# Antibody variants against a Paenibacillus WYL domain-containing protein

Target sequence: MERYIGHIIEVIYLDIDNKTKQRRIEVLMVENGLVKAFCHQRQALRMIRIENILAVKQVSVSSRVS

Starting antibody Fv: VH: EVQLVQSGAEVKKPGSSVKVSCKASGYTFTDYSIHWVRQAPGQGLEWIGEIVTIYDKANYNQKFKDRATLTVDKSTSTAYMELSSLRSEDTAVYYCARERYVKLDHTVLEIWGQGTLVTVSS VL: DIQMTQSPSSVSASVGDRVTITCKASQGIDSYLAWYQQKPGKSPKLLIYAKGNRQSGVPSRFSDSGSGTDFTLTISSLQPEDFATYFCQQDYSGTWTFGGGTKVEIK

In silico complex, binder last:
């Protein structure tokens, strides 16, 4: 997760009801098993436990890791 | 100690504006959004909006969008709520509150300011 | 907007009574709910949020239940310090809304 600091990524995570959600976030900080991020769908700062992140997908219109 | 300290009570005439300040201390100001909530005398709580402090970006309750302006001064760790075109029904205690994150899409209002009474009378 | 309807608007009860306050959302909000206590002349205080999470320092006599549209706050044995107004609040939608409040009065 630390390699995503300063990047916009899409995450698949478990919400408070253990439902799978997908959100686009800008990662601001990673510390003590927590990710602090700006969530674009909620337009707000949020925090999530790394253990609740099921997958990470790059956000790109024109590029992928190459 | 985490604190939110608000400016003092104000008495305003209809048609004027009010600007309430909320000074944060005891934490990193840009790590959390600040919310604004009001309570008319004897009434419930009404959410005015929030400001994402790191981006200086506000999200408003549509009811207030045309009259409310939320701003921050990062250098003084202070949030501001300005309400224009005041009416008698805007008489209320105005609270600022700092959120605490529970999940990516669920937050709660953990820290509240002491409230600022704004009285609008002719 | 999601309307939050609380009932009753007030209740008069004795110390030791079980008090139940209900909150109904106008649409499904999953478990995206929090409860606040407000004593006269004071700021609201967070009590309990989503799926039984009590804020630090909140006594175990406070509990919650529900998901979707119907939620309850229960005080299992009312104490004199529980005299207050209680509010529910949802953050499921982009516009946060509070219930109208329930005033708990000690007989």
């Amino acid at each position: 997760m630390e390699r995503y600091i300063g990047h916009i990524i899409e995450v698949i995570y478990l919400d408070i009801d253990n439902k799978t959600k997908q959100r686009r976030i800008e990662v601001l900080m990673v510390e003590n098993g927590l990710v602090k991020a700006f969530c674009h769908q909620r337009q707000a700062l949020r925090m999530i436990r790394i253990e609740n992140i099921l997958a990470v997908k790059q956000v790109s219109v024109s590029s992928r890791v190459s | 100690e985490v604190q939110l300290v608000q400016s003092g009570a104000e008495v305003k005439k209809p048609g004027s504006s009010v600007k309430v300040s909320c000074k944060a201390s005891g934490y990193t100001f840009t790590d959390y959004s600040i919310h604004w909530v009001r309570q008319a005398p004897g009434q419930g709580l009404e959410w005015i909006g929030e400001i994402v402090t790191i981006y200086d970006k506000a999200n408003y309750n549509q009811k207030f969008k045309d009259r409310a302006t939320l701003t921050v001064d990062k250098s003084t760790s202070t949030a501001y709520m300005e309400l224009s075109s005041l009416r008698s029904e805007d008489t209320a205690v105005y609270y600022c509150a700092r959120e605490r994150y529970v999940k990516l899409d669920h937050t709660v209002l953990e820290i509240w300011g002491q409230g600022t009474l704004v009285t609008v009378s002719s | 907007d999601i309307q939050m309807t609380q009932s009753p608007s007030s209740v008069s009860a004795s110390v030791g009574d079980r008090v139940t306050i209900t909150c109904k959302a106008s649409q499904g909000i999953d478990s995206y709910l929090a409860w606040y206590q407000q004593k006269p002349g004071k700021s609201p205080k967070l009590l309990i949020y989503a799926k039984g999470n009590r804020q630090s320092g909140v006594p175990s006599r406070f509990s919650d239940s529900g998901s979707g549209t119907d939620f309850t706050l229960t005080i299992s044995s009312l104490q004199p310090e529980d005299f207050a107004t209680y509010f529910c609040q949802q953050d499921y939608s982009g516009t946060w809304t509070f219930g109208g409040g329930t005033k708990v009065e000690i007989k």

The site on this WYL domain-containing protein is mostly strands, with adjoining loops. Acidic Asp15 and Asp17 flank the target's Ile16, while its hydrophobic Phe38, Leu45 and Met47 lie among basic Lys36, Arg42, Arg46 and Arg49.

All structures and binding outcomes here are computed predictions, untested by experiment. Numbering runs sequentially along each chain, and antibody residues are marked heavy-chain or light-chain. Each variant is built on and compared with the running best, initially the starting design.

## Heavy-chain L104D

What happens when aspartate replaces this CDR-H3 leucine?

Predicted affinity falls. Heavy-chain Leu104 only grazes target Tyr13, Met47 and Ile48, and the variant cannot be placed reliably, so the contacts leave the cause open.

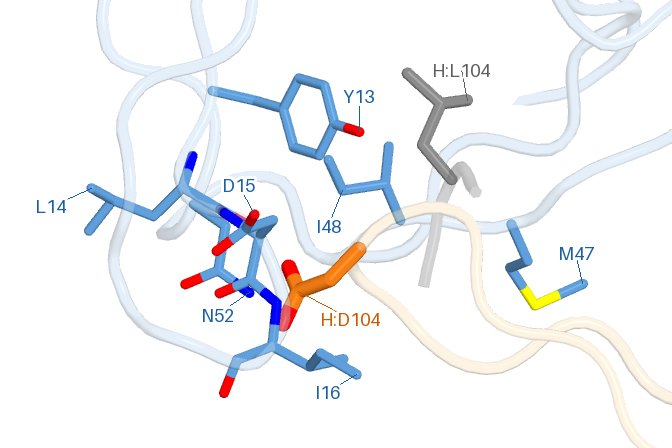
Heavy-chain L104D, with the old side chain gray, the new one orange, and target residues including Tyr13, Met47 and Ile48 blue. In every panel, a dashed line is a polar contact in that particular model; the text counts only contacts that most of the models share.

## Heavy-chain Y101V

How does valine compare with tyrosine at this CDR-H3 position?

It comes out far behind in the prediction. Heavy-chain Tyr101 rests against target Arg46 and Met47, whereas valine yields no dependable binding arrangement. The short side chain probably cannot cover the surface that the ring does.

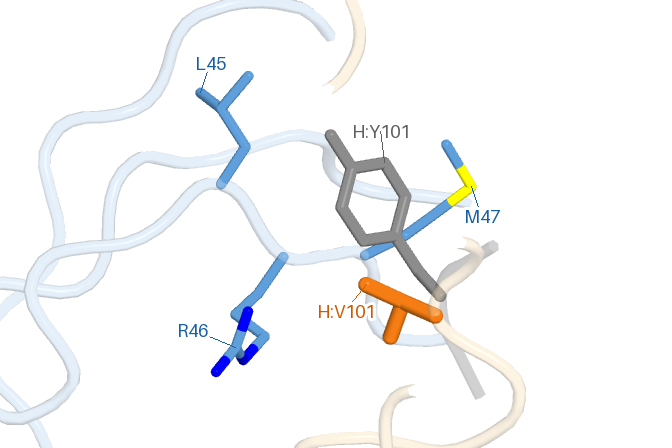
Heavy-chain Y101V, overlaid on the earlier pose beside target Leu45, Arg46 and Met47.

## Heavy-chain Y55F

What follows from removing this CDR-H2 tyrosine's hydroxyl?

The modelled interaction gets weaker. Heavy-chain Tyr55 just brushes target Leu28, and with phenylalanine the antibody's placement is uncertain. So faint a contact does not explain the loss.

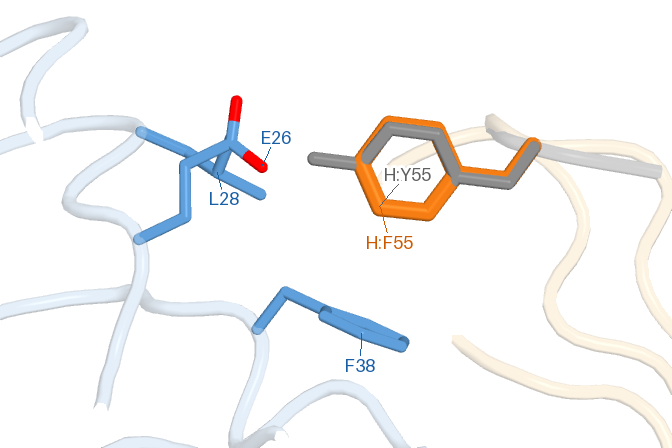
Heavy-chain Y55F, overlaid on the earlier pose beside target Glu26, Leu28 and Phe38.

## Heavy-chain D105P

What does proline do in place of this CDR-H3 aspartate?

Predicted affinity falls sharply. Heavy-chain Asp105 hydrogen-bonds to target Tyr13, and the variant has no convincing pose. Proline removes the carboxylate and restricts the backbone, and either could contribute.

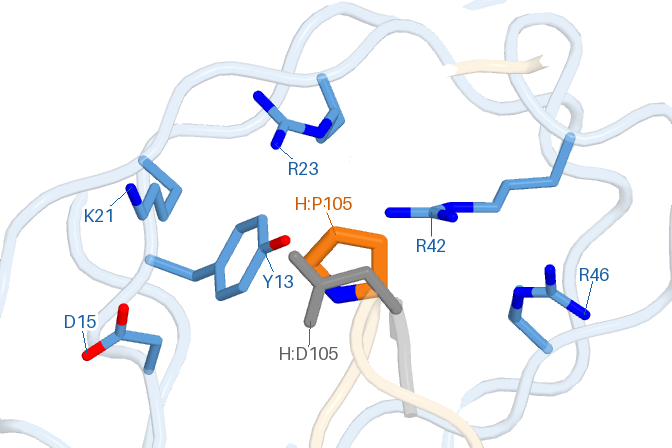
Heavy-chain D105P with target Tyr13, Arg23, Arg42 and Arg46.

## Light-chain G94D

How does the design fare with aspartate for this CDR-L3 glycine?

The modelled interaction gets stronger, and this variant becomes the running best. Glycine has no lasting contact, but light-chain Asp94 forms a salt bridge with Arg42 in a target loop. Heavy-chain Lys57 also settles against target Phe38 and Gln43, and light-chain Asp30 against target Lys19, suggesting that the charge pair steadies the wider interface.

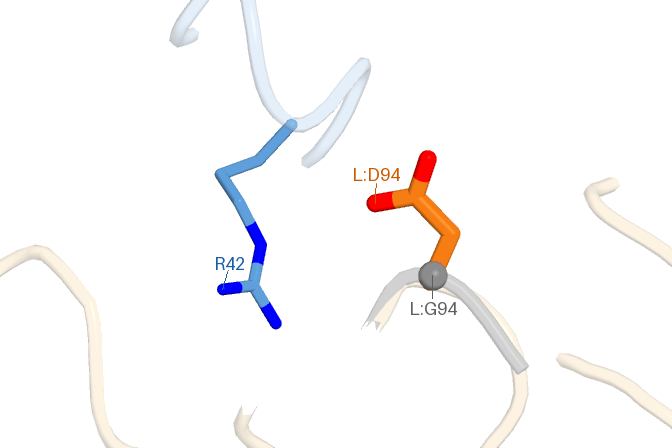
Light-chain G94D with target Arg42.

## Light-chain K51N

What is the effect of exchanging this CDR-L2 lysine for asparagine?

The variant comes out behind in the prediction. Light-chain Lys51 makes a salt bridge with target Asp17, while asparagine holds no consistent contact, probably because it lacks both the reach and the charge.

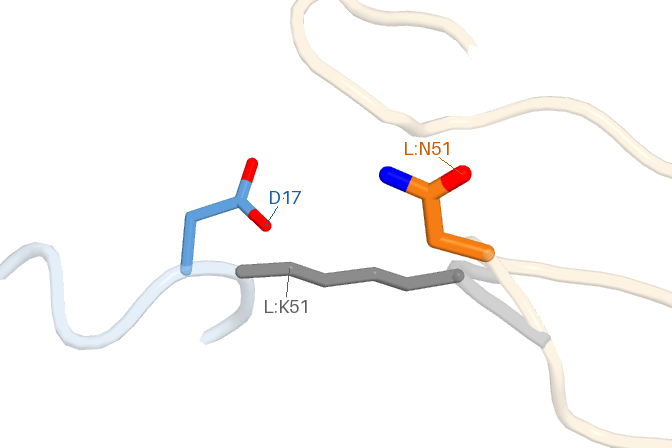
Light-chain K51N with target Asp17.

## Heavy-chain T30E

Where does glutamate at this CDR-H1 position leave the design?

Predicted affinity is about level, and the mutation is not kept. A backbone hydrogen bond from heavy-chain Thr30 to target Lys36 gives way to a glancing contact with target Leu45, so that bond appears dispensable.

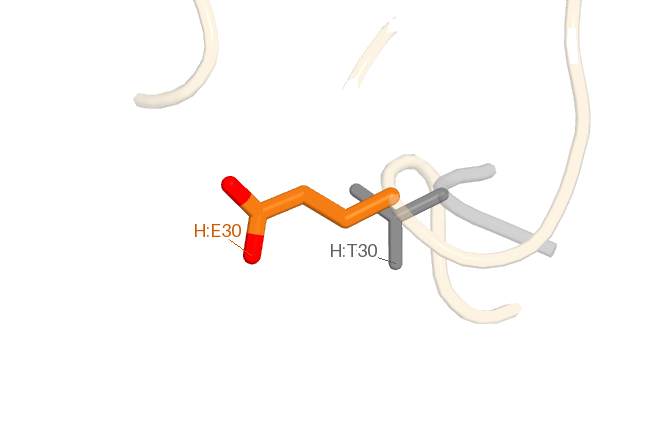
Heavy-chain T30E, with no target residue near enough to draw.

## Heavy-chain D105Q

How does glutamine perform in place of this CDR-H3 aspartate?

The modelled interaction gets much weaker. In the running best, heavy-chain Asp105 hydrogen-bonds to target Tyr13 and forms salt bridges with target Lys21 and Arg23, despite the target's nearby Asp15. The variant has no reliable pose. Since glutamine is polar but neutral, the missing charge is a likely cause.

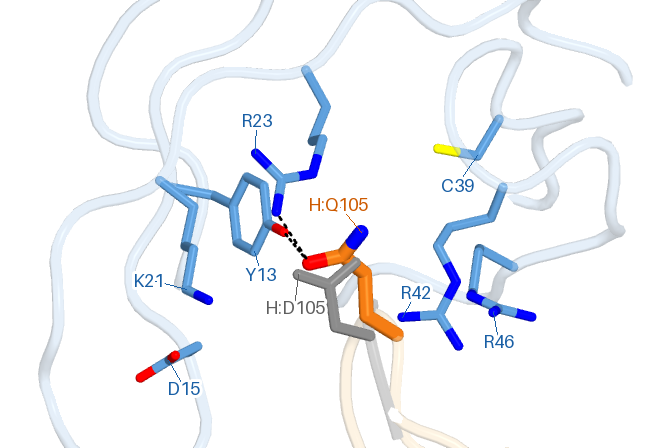
Heavy-chain D105Q with target Tyr13, Asp15, Lys21 and Arg23.

## Light-chain S31F

What happens when this CDR-L1 serine becomes phenylalanine?

Predicted affinity drops steeply. Light-chain Ser31 hydrogen-bonds to target Asp17, and the variant's position on the target is unresolved. A bulky nonpolar ring cannot replace the hydroxyl and may crowd this acidic loop.

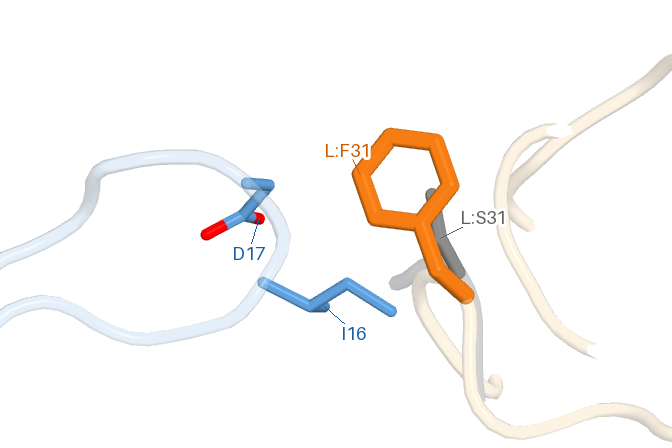
Light-chain S31F with target Ile16 and Asp17.

## Heavy-chain E50K

What does reversing this CDR-H2 charge do?

The prediction is essentially a tie, so glutamate stays. Heavy-chain Glu50 skims target Ala44, whereas lysine hydrogen-bonds to the backbone of target Gln43.

Other contacts appear, including a hydrogen bond from heavy-chain Thr107 to target Arg46. However, heavy-chain Lys57 leaves target Phe38 and Gln43, and heavy-chain Asn59 loses its bond to that glutamine's backbone. The gains and losses plausibly cancel.

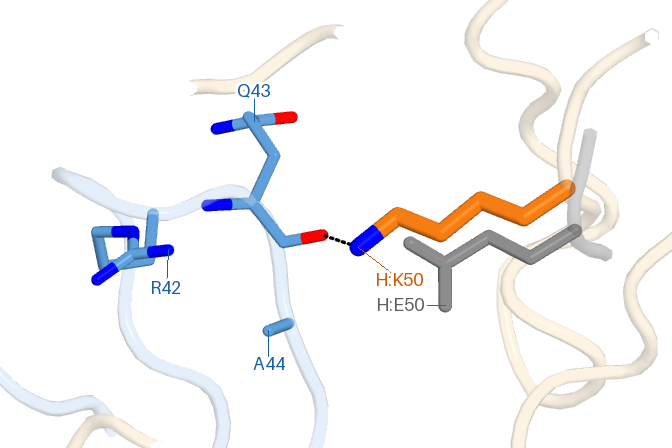
Heavy-chain E50K with target Arg42, Gln43 and Ala44.

## Light-chain D91Q

How does glutamine compare with this CDR-L3 aspartate?

It finishes far behind in the prediction. Light-chain Asp91 has only marginal contact with target Arg42, and no trustworthy pose emerges for the variant. Longer-range attraction or loop shape might matter, but direct contacts do not account for so large a loss.

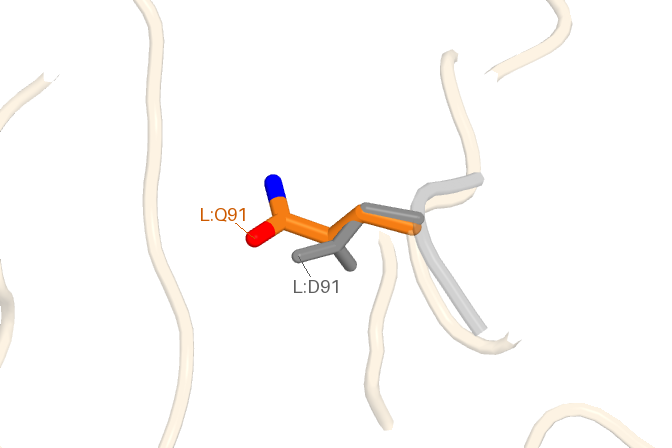
Light-chain D91Q, overlaid on the earlier pose, with no target residue near enough to draw.

## Heavy-chain L104D

What does this CDR-H3 mutation do in the present running best?

Predicted affinity rises, and the mutation is carried forward. Here heavy-chain Leu104 lies against target Tyr13, Arg46 and Ile48, with a backbone hydrogen bond to that arginine. Aspartate instead meets target Asp15 and Ile16 and hydrogen-bonds to the target's helical Asn52. Heavy-chain Lys103 gains contact with target Arg49, and heavy-chain Asp105 a salt bridge with target Arg46.

Only light-chain G94D separates this from the earlier, unfavorable L104D variant. It may seat the antibody so that the loop can use a polar side chain here.

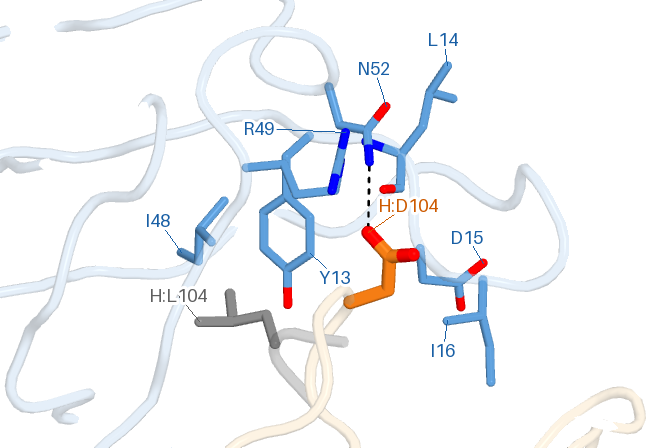
Heavy-chain L104D with target Tyr13, Asp15, Ile16, Ile48 and Asn52.

## Heavy-chain V52I

What comes of adding one carbon to this CDR-H2 valine?

The modelled interaction weakens. Both side chains sit against target Phe38 and Leu45, but contacts shift elsewhere: heavy-chain Lys57 loses target Gln43, and heavy-chain Lys103 trades target Arg49 for Ile16. The extra bulk may nudge an already snug fit.

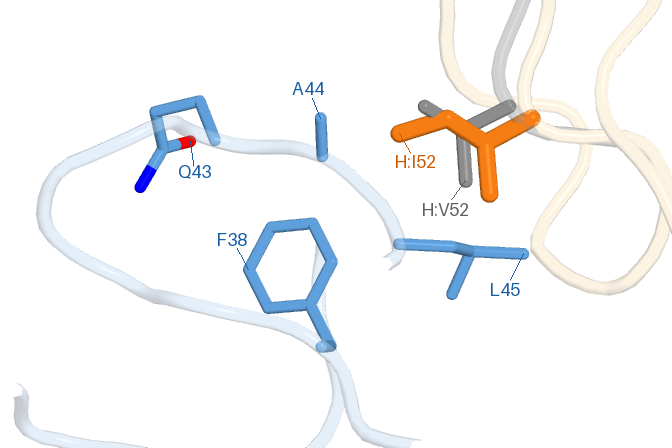
Heavy-chain V52I with target Phe38, Gln43, Ala44 and Leu45.

## Heavy-chain D105P

How does proline fare here with heavy-chain Asp104 next door?

Predicted affinity again falls a long way. Heavy-chain Asp105 now forms salt bridges with target Arg23, Arg42 and Arg46, while proline scarcely reaches target Asp15 and Arg46. Heavy-chain Asp104 also loses its bond to target Asn52. Together with the glutamine variant, this points to a need for negative charge facing the arginines.

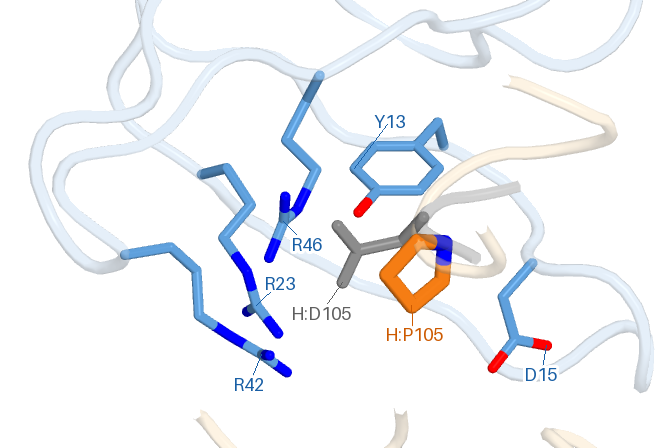
Heavy-chain D105P with target Asp15, Arg23, Arg42 and Arg46.

## Light-chain D94W

What happens with tryptophan at this CDR-L3 position?

The modelled interaction becomes far weaker. Light-chain Asp94 pairs with target Arg42, and the tryptophan variant cannot be positioned with confidence. Aspartate's predicted lead over both glycine and tryptophan suggests that charge matters more than size.

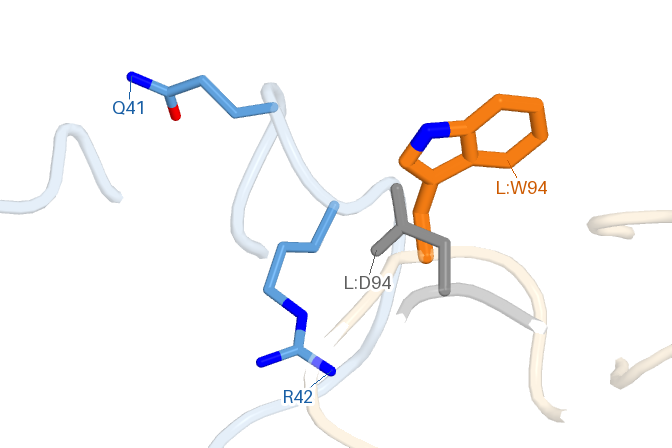
Light-chain D94W with target Gln41 and Arg42.

## Heavy-chain K103P

What does proline do in place of this CDR-H3 lysine?

The variant comes out ahead in the prediction and becomes the running best. Heavy-chain Lys103 touches target Leu34 and Arg49, bringing positive charges together. Proline keeps both contacts without that charge and adds target Met47.

Heavy-chain Ile54 also gains target Leu45, and heavy-chain Asp104 exchanges target Ile16 for Tyr13 and Ile48. Less repulsion, more nonpolar contact and a stiffer loop could all help.

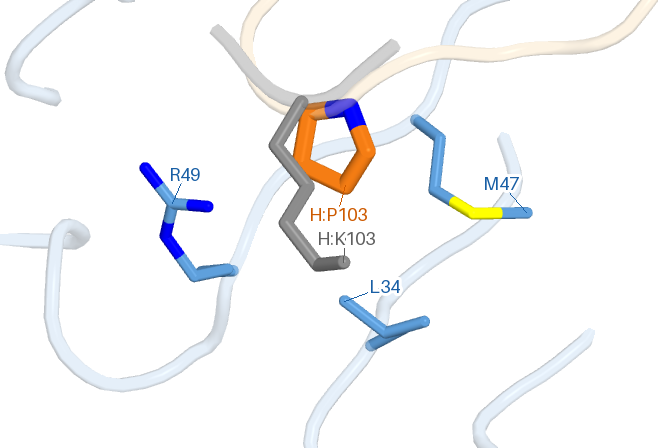
Heavy-chain K103P with target Leu34, Met47 and Arg49.

## Heavy-chain Y55G

What follows from removing this CDR-H2 side chain altogether?

Predicted affinity falls. Heavy-chain Tyr55 now leans on target Phe38, while glycine makes no persistent contact. Heavy-chain Ile54 and Lys57 also lose target Leu45 and Phe38, respectively, so tyrosine may support the surrounding loop. The earlier phenylalanine variant suggests that a ring alone is not enough.

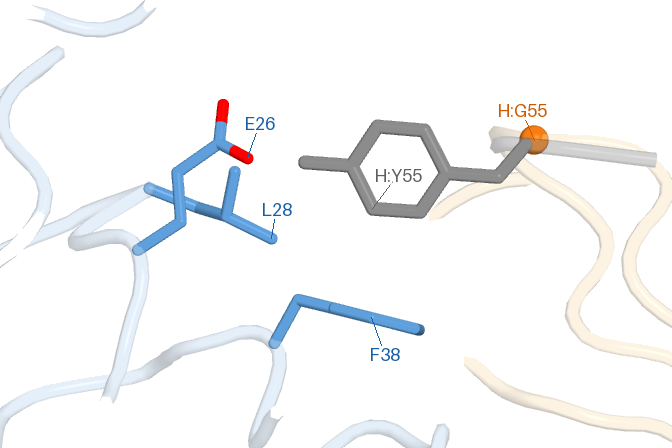
Heavy-chain Y55G with target Glu26, Leu28 and Phe38.

## The resulting design

The overall best sequence is: VH: EVQLVQSGAEVKKPGSSVKVSCKASGYTFTDYSIHWVRQAPGQGLEWIGEIVTIYDKANYNQKFKDRATLTVDKSTSTAYMELSSLRSEDTAVYYCARERYVPDDHTVLEIWGQGTLVTVSS VL: DIQMTQSPSSVSASVGDRVTITCKASQGIDSYLAWYQQKPGKSPKLLIYAKGNRQSGVPSRFSDSGSGTDFTLTISSLQPEDFATYFCQQDYSDTWTFGGGTKVEIK

It carries light-chain G94D with heavy-chain L104D and K103P. It comes out far ahead of the start in the prediction, with moderate confidence in the modelled interface.

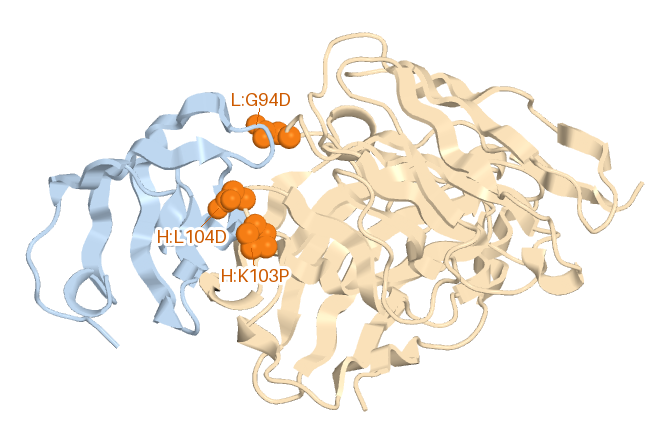
The whole final complex, with the target pale blue, the antibody pale orange, and the side chains changed by light-chain G94D and heavy-chain K103P and L104D as orange spheres.

## What this target wants from a binder

The predictions favor acidic side chains facing the target's arginines. Heavy-chain Asp105 pairs with target Arg42 and Arg46 in the final model. Heavy-chain Asp104, favored only once light-chain Asp94 is present, engages target Arg49 and Asn52. Aspartate is also preferred at that light-chain position, although its salt bridge is not among the final contacts.

On the target's nonpolar surface, they favor aromatic heavy-chain Tyr101 against Leu45 and Met47, heavy-chain Tyr55 against Phe38, compact heavy-chain Val52 against Leu45, and uncharged heavy-chain Pro103 beside Leu34 and Met47. Target Asp17 is best served by a small hydrogen-bond donor and a positive charge, light-chain Ser31 and Lys51.

The predictions argue against neutralizing heavy-chain Asp105 or light-chain Asp91 and Asp94, trimming either of those tyrosines, enlarging heavy-chain Val52 or light-chain Ser31, and placing lysine beside target Arg49.